User: The target is immunity protein 53 of a Bacteroidota polymorphic toxin system, possibly a single domain of it: MIKWLQNWYYQLCDGEWEHQNRIRIETIDNPGWSIEIDISKCGSDILPKSWTLYELSDNNWIGFKIHDRIFYAAGDSFKLEVLISLFRELTEKGEIKEEYIWSIINSK

The starting binder is a nanobody: QVQLVESGGGSVQAGGSLRLSCAASGRTFSIYYMAWFRQAPGKERENVAVILWSEPFTYYAESVKGRFTISRDNAKNTVYLQMNSLKPEDTAVYYCAARLEAEDDYSFDPTSYYWGQGTQVTVSS

Backbone model:
């Protein structure tokens, strides 16, 4: 997943986008991970989505939202690659369907 | 606010069946999904099954897949867990839980589950 994210970032760099936009990956006090990715150069048909949390246990959860052309996602300590997989699904399909979310929640 | 009341627990022999019910009341229009969890003595509470409130999607823990079926009746605000081919290791307190839609589009904080009181299921050999 990391190589995919690197290539996606590289393909977006055009001398302009990378000055105004960023990918942010942080640890959060749950514990867990959060990612924040500007999607302004992704397809305009990607719709906003309210924060939704998918939780199987205190140690097995993911959530995301799409707001103001930014993808926000968070998950437990072992979800970093899963969060990137959610983003990849969004870029490739234009949406993230419920069946996809529940299919990857146990991937660590 | 949502209130959840479980029923249908009891004792059964291995290979038997039970059907649990969970009646929801209050702000039920805000429910995003319902779930069943269970907790055996000395173990952590674990997810058993999930059903989306407004879509035909279900999820099952691997340990119950093919034996348990979650279903809902939105007109009655009720979720069911049909438990077939019961094993002694299915012995636990079973809890109904509800996840509501987020009220704040900007929040990263997880919304807590609303929980029922629990119903005991005992499976003897």
């Amino acid at each position: 997943m990391i190589k995919w994210l690197q290539n996606w970032y590289y393909q977006l760099c055009d001398g302009e986008w990378e000055h105004q936009n960023r990918i942010r990956i942080e640890t959060i006090d749950n514990p867990g991970w959060s990612i924040e990715i500007d999607i302004s150069k992704c397809g305009s048909d990607i719709l906003p989505k309210s924060w939704t949390l998918y939780e199987l246990s205190d140690n097995n959860w993911i959530g995301f939202k799409i707001h103001d052309r930014i993808f926000y996602a968070a998950g437990d300590s072992f979800k970093l690659e899963v969060l990137i997989s959610l983003f990849r699904e969004l870029t490739e399909k234009g949406e993230i369907k419920e069946e996809y979310i529940w299919s990857i929640i146990n991937s660590k | 606010q949502v209130q959840l009341v479980e029923s249908g627990g009891g004792s059964v022999q291995a290979g038997g069946s039970l059907r649990l019910s969970c009646a929801a009341s209050g702000r039920t229009f805000s429910i995003y999904y319902m779930a069943w969890f269970r907790q055996a003595p000395g173990k952590e509470r674990e997810n058993v099954a999930v059903i989306l409130w407004s879509e035909p999607f279900t999820y099952y823990a691997e340990s119950v897949k093919g034996r348990f079926t979650i279903s809902r009746d939105n007109a009655k605000n009720t979720v069911y867990l049909q438990m077939n081919s019961l094993k002694p290791e299915d012995t636990a307190v079973y809890y109904c839980a509800a996840r509501l839609e987020a009220e704040d589009d900007y929040s990263f904080d997880p919304t807590s589950y609303y929980w029922g009181q629990g119903t005991q299921v005992t499976v003897s050999s």

Where is the site?

Expert: It spans target strands, notably Thr52 to Ser57, nearby loop residues such as Trp51, and helical residues Glu98, Glu99 and Trp102. Numbering is sequential along each chain, not by an antibody scheme. All structures and binding effects here are computed, and none has been measured.

User: What does the first trial, F57P in CDR2, do?

Expert: It is predicted to weaken binding greatly. Binder Phe57 rests against target Glu99 and Trp102, while the proline variant cannot be placed reliably. Losing the aromatic ring or constraining the backbone could be responsible.

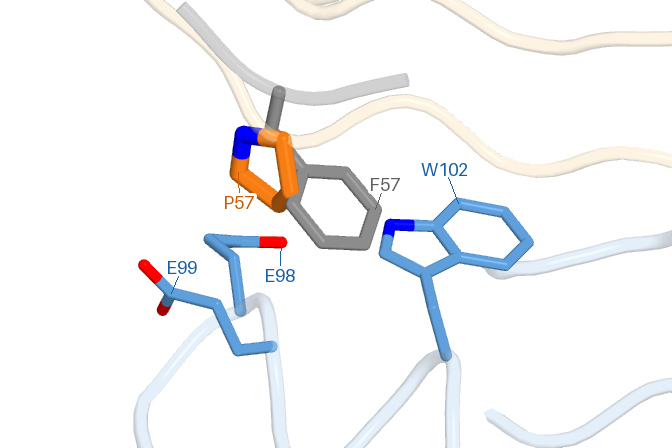
F57P is shown with the old side chain gray, the new one orange, and target Glu98, Glu99 and Trp102 blue. Each close-up shows one of several predicted models, with close polar atoms joined by dashes; a bond that most other predictions lack is treated as absent in the text.

User: And L52H, in the same loop?

Expert: Computed binding goes down sharply. Binder Leu52 lies against target Glu98, and histidine yields no dependable pose. A polar ring may fit this spot less well than a nonpolar branch.

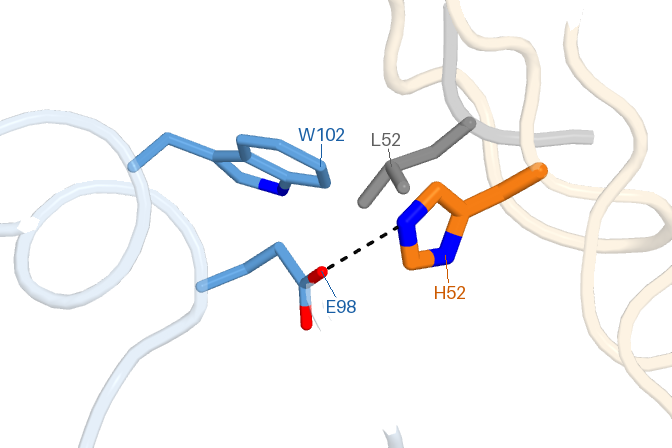
L52H appears beside target Glu98 and Trp102.

User: What about F108N in CDR3?

Expert: The mutation is predicted to be harmless, but brings no gain and is not kept. Binder Phe108 contacts target Trp51 and Lys65. Asparagine instead hydrogen-bonds to that lysine, as does the backbone of binder Ser107, perhaps offsetting the lost packing.

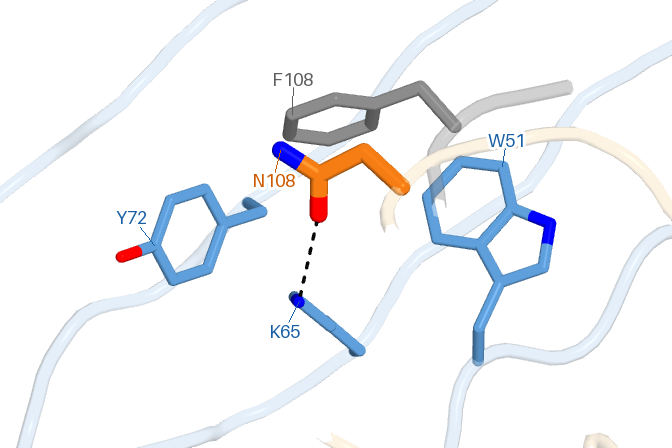
F108N is drawn with target Trp51, Lys65 and Tyr72.

User: How does S107D fare next door?

Expert: Computed binding is about level, so serine stays. Binder Ser107 only grazes target Trp51. Aspartate hydrogen-bonds to that residue through backbone, with no evident role for the added charge.

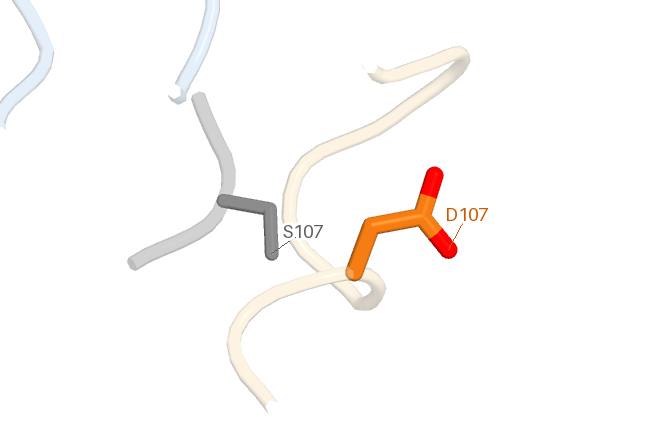
S107D is shown with the old binder laid onto the new pose.

User: What happens with Y33W in CDR1?

Expert: It underperforms badly in silico. Binder Tyr33 hydrogen-bonds to the backbone of target Glu55 and leans on target Trp102. The variant has no trustworthy pose, possibly because tryptophan is bulkier and lacks the hydroxyl.

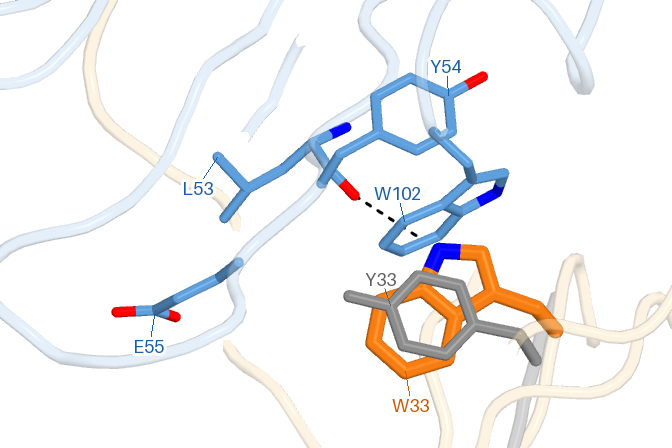
Y33W appears with target Leu53, Tyr54, Glu55 and Trp102.

User: And Y113F in CDR3?

Expert: This is predicted to be harmful. Binder Tyr113 lies against target Glu55 and hydrogen-bonds to its backbone, whereas phenylalanine keeps only the packing. The hydroxyl may help an aromatic ring sit here in this design.

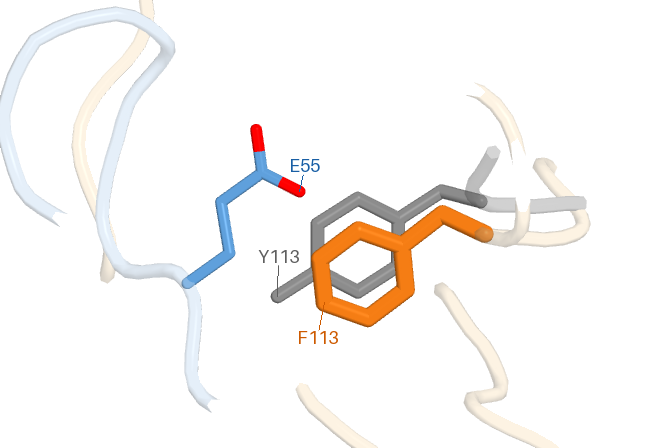
Y113F is drawn beside target Glu55.

User: What does Y59E do in CDR2?

Expert: Computed binding goes down. Binder Tyr59 contacts target Leu56 and Trp102 and hydrogen-bonds to target Asn106. The variant's placement is uncertain, but a carboxylate probably suits those hydrophobic neighbors poorly.

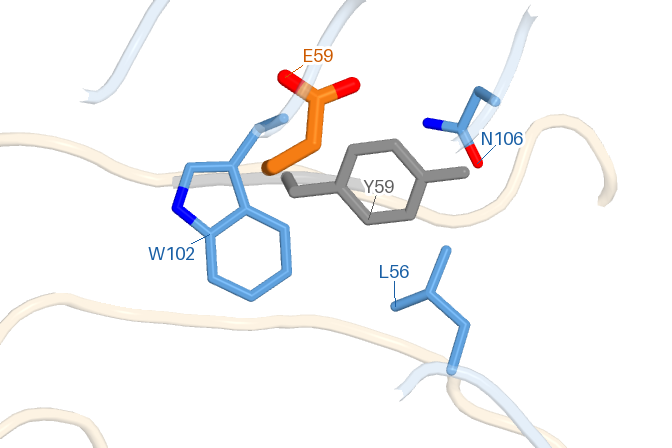
Y59E is shown with target Leu56, Trp102 and Asn106.

User: How about Y113R in CDR3?

Expert: It is predicted to weaken binding. Arginine replaces the tyrosine that packs and bonds with target Glu55. Although the charges are complementary, no reliable pose emerges to support a salt bridge or explain the loss.

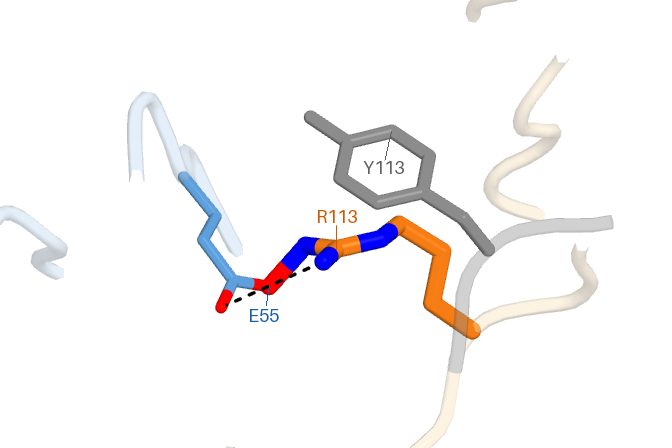
Y113R appears next to target Glu55.

User: And A102R, also in CDR3?

Expert: It underperforms the current lead, still the starting design, in silico. Binder Ala102 sits against target Trp51. Arginine may be too long or too charged there, though its contacts cannot be modeled with confidence.

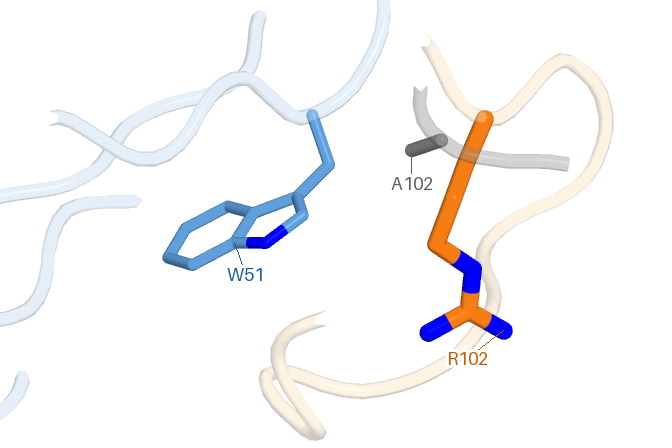
A102R is drawn with target Trp51.

User: What comes of R99Q, near the start of CDR3?

Expert: It is predicted to strengthen binding and becomes the current lead. Binder Arg99 contacts target Leu53 and forms a salt bridge with target Glu55. Glutamine gives up the bridge, lies along target Thr52 and Leu53, and hydrogen-bonds to the latter's backbone. A neutral amide plausibly suits this exposed strand.

Other contacts shift too. Binder Glu44 gains a hydrogen bond to target Asn59, binder Asn47 gains one to the target's Glu55 backbone, and binder Tyr113 reaches target Leu53. Meanwhile, binder Tyr32 lets go of target Tyr54, and binder Tyr33 loses its bond to target Glu55. The benefit may reflect this whole rearrangement.

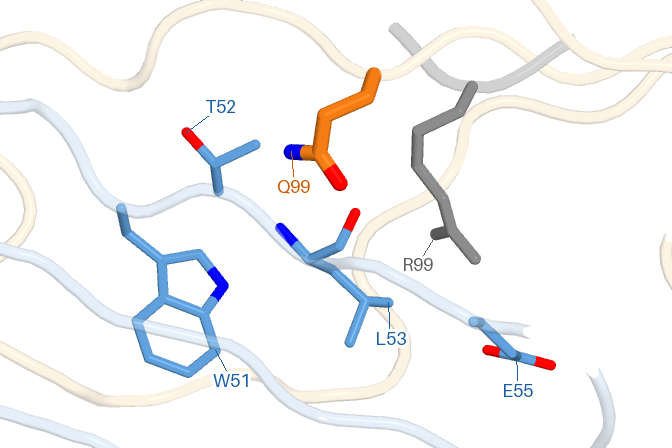
R99Q is shown with target Trp51, Thr52, Leu53 and Glu55.

User: What does S107N do in CDR3?

Expert: Computed binding hardly moves, and the mutation is set aside. Serine and asparagine both merely brush target Lys65, so little changes at the interface.

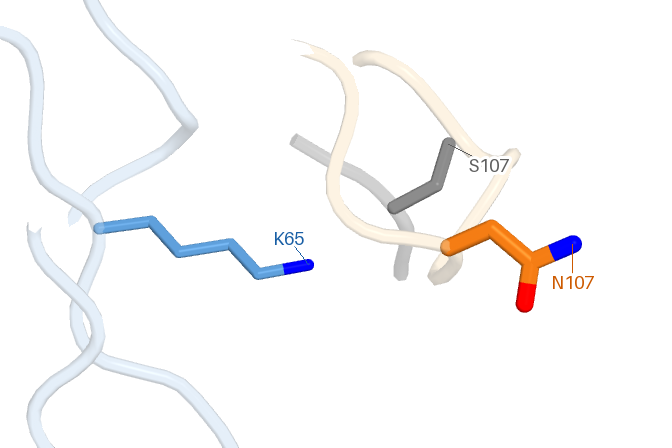
S107N appears near target Lys65.

User: And Y59W in CDR2?

Expert: It outperforms the current lead in silico and is carried forward with R99Q. Tryptophan keeps tyrosine's contacts with target Leu56 and Trp102 but drops the hydrogen bond to target Asn106. A salt bridge from binder Arg45 to target Asp58 also disappears. The broader ring may cover the hydrophobic patch well enough to outweigh both losses.

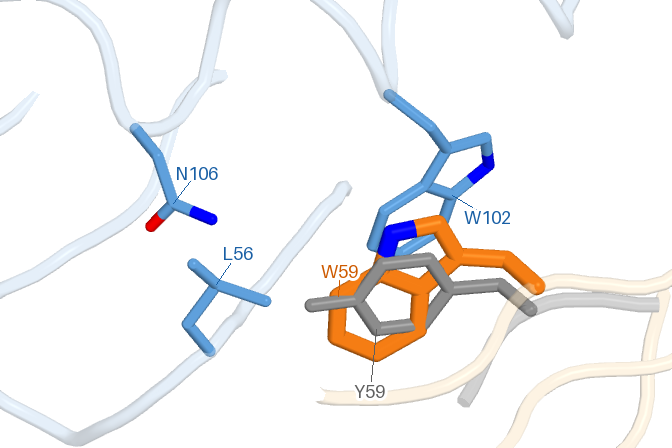
Y59W is drawn with target Leu56, Trp102 and Asn106.

User: How does Y33P in CDR1 fare?

Expert: It is predicted to be very harmful. In the current lead, binder Tyr33 hydrogen-bonds to the backbone of target Leu53 and touches target Tyr54. Proline has neither the reach nor the hydroxyl and may distort the loop, but no convincing pose is available to show this.

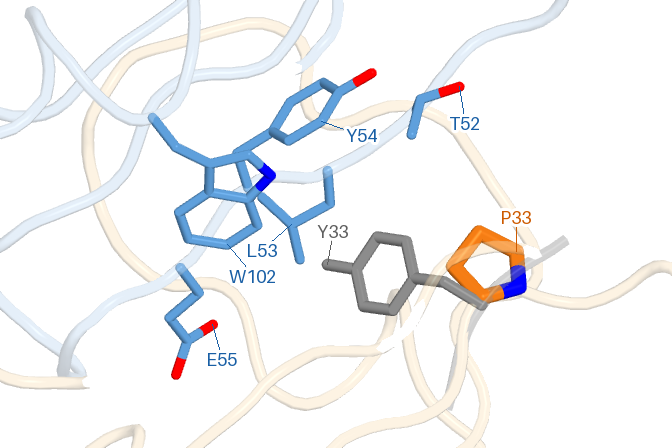
Y33P is laid onto the earlier design's pose, with target Thr52 through Glu55 and Trp102.

User: What about S107H in CDR3?

Expert: The predicted effect is neutral, so serine remains. Binder Ser107 skims target Trp51, whereas histidine settles against target Trp51, Lys65 and Tyr72. Extra contact evidently need not raise computed binding.

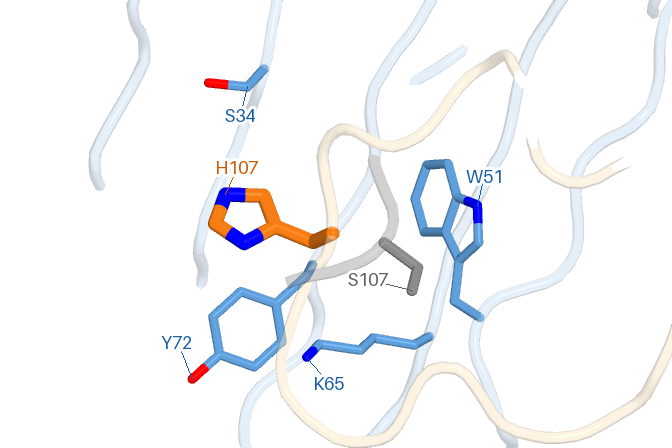
S107H is shown with target Ser34, Trp51, Lys65 and Tyr72, the old binder laid onto the new pose.

User: And Y32R in CDR1?

Expert: Computed binding goes down. Binder Tyr32 hydrogen-bonds to target Lys49 and Glu98 and rests on target Thr52 and Glu98. Arginine packs and bonds only with the threonine, suggesting that tyrosine's links to the loop and helix matter.

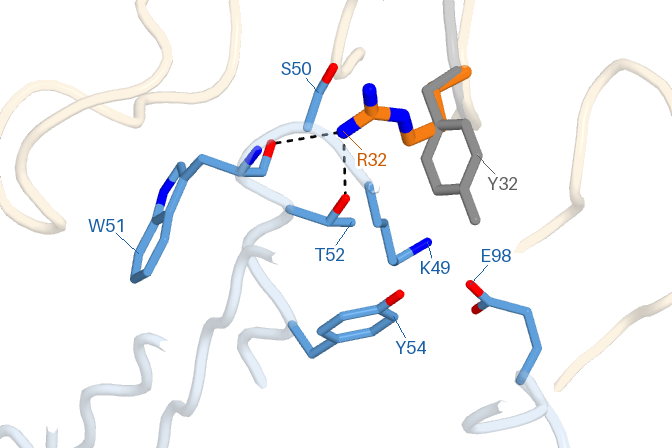
Y32R appears with target Lys49 through Thr52, Tyr54 and Glu98.

User: What does Y33H do beside it?

Expert: This variant underperforms in silico. Histidine loses tyrosine's hold on target Leu53 and Tyr54 and scarcely reaches the strand, probably because it is shorter. Binder Tyr113 also loses its bond to target Glu55. New links from binder Arg45 to target Asp58 and from binder Ser112 to target Trp51 apparently do not compensate.

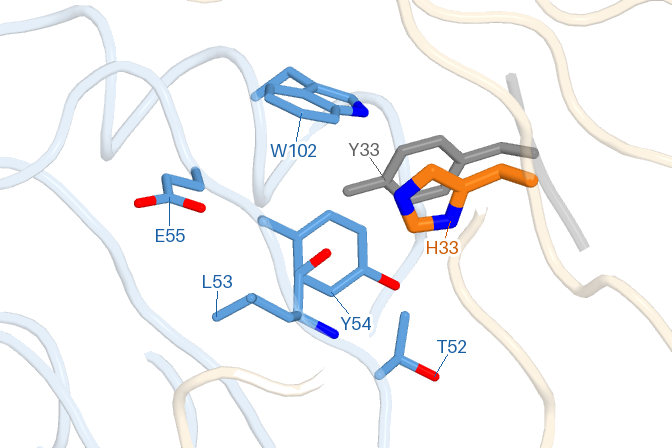
Y33H is drawn with target Thr52 through Glu55 and Trp102.

User: How about F57K in CDR2?

Expert: Lysine is predicted to weaken binding. Binder Phe57 now spreads over target Glu98, Glu99 and Trp102. Lysine contacts only target Glu99, and the salt bridge it forms there seems a poor trade for broad aromatic packing.

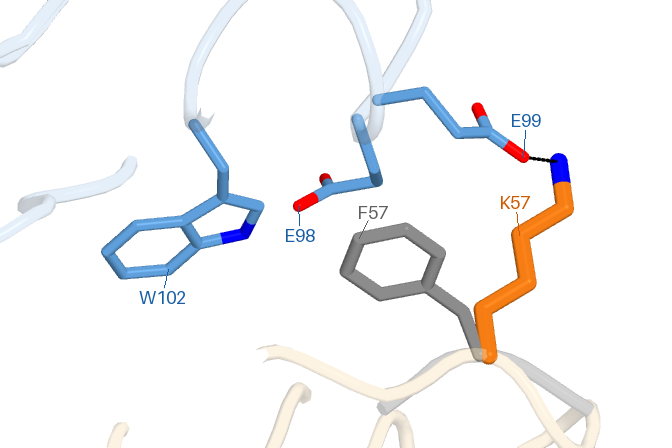
F57K is shown with target Glu98, Glu99 and Trp102.

User: And Y113L in CDR3?

Expert: Computed binding goes up, and the mutation joins the current lead. Leucine keeps tyrosine's packing against target Leu53 and Glu55 without the hydrogen bond to the latter's backbone, while binder Ser112 gains a bond to target Trp51.

The tyrosine's bond is therefore dispensable here, despite the Y113F result. Leucine may fit better than a flat ring, but phenylalanine is tested only without R99Q+Y59W, so shape and background cannot be separated.

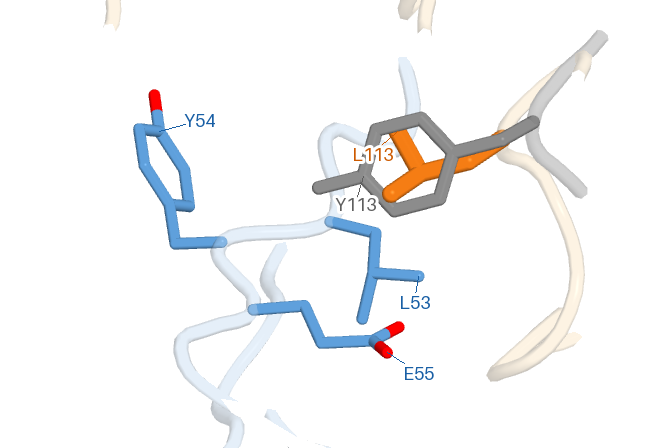
Y113L appears with target Leu53, Tyr54 and Glu55.

User: What happens with D109P in that loop?

Expert: It is predicted to weaken binding severely and is discarded. Binder Asp109 makes a backbone hydrogen bond to target Trp51, which proline hardly touches, plausibly because it lacks an amide hydrogen. Binder Glu44 also loses its bonds to target Ser57 and Asn59. Altered packing elsewhere, including binder Phe37 moving from target Glu55 to Leu56, does not appear to make up for this.

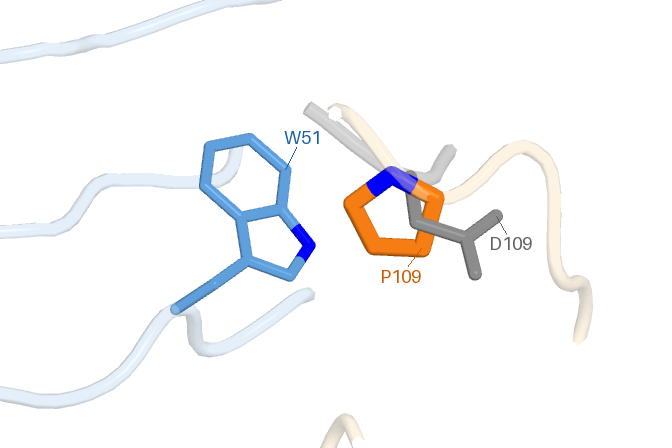
D109P is drawn beside target Trp51.

User: Which design comes out best overall?

Expert: The one carrying R99Q+Y59W+Y113L, which far outperforms the start in silico and has a confidently modeled interface.

Its sequence is: QVQLVESGGGSVQAGGSLRLSCAASGRTFSIYYMAWFRQAPGKERENVAVILWSEPFTWYAESVKGRFTISRDNAKNTVYLQMNSLKPEDTAVYYCAAQLEAEDDYSFDPTSLYWGQGTQVTVSS

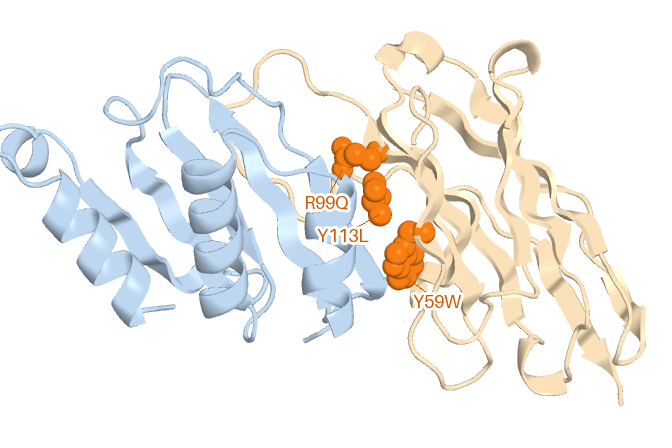
The final complex shows the target pale blue, the binder pale orange, and the R99Q+Y59W+Y113L side chains as orange spheres.

User: So what does this target want from a binder?

Expert: The predictions favor aromatic and nonpolar cover over the target's helix and nearby Leu56, supplied by binder Leu52, Phe57 and Trp59. Along the target's Thr52 to Glu55 stretch, they favor a neutral amide at binder position 99 that bonds to backbone, and leucine at 113. Binder Tyr32 and Tyr33 link strand and helix, each combining packing with hydrogen bonding.

Near target Trp51 and Lys65, the binder's CDR3 hydrogen-bonds largely through backbone, which may explain why its position 107 tolerates several side chains without gain. Binder position 108 also accepts asparagine in the starting design.

In the binder, the predictions argue against proline at 33, 57 or 109, histidine at 33 or 52, and tryptophan at 33. They also disfavor the charged replacements tried at packing positions 32, 57, 59, 102 and 113, even where an opposite charge lies close by on the target.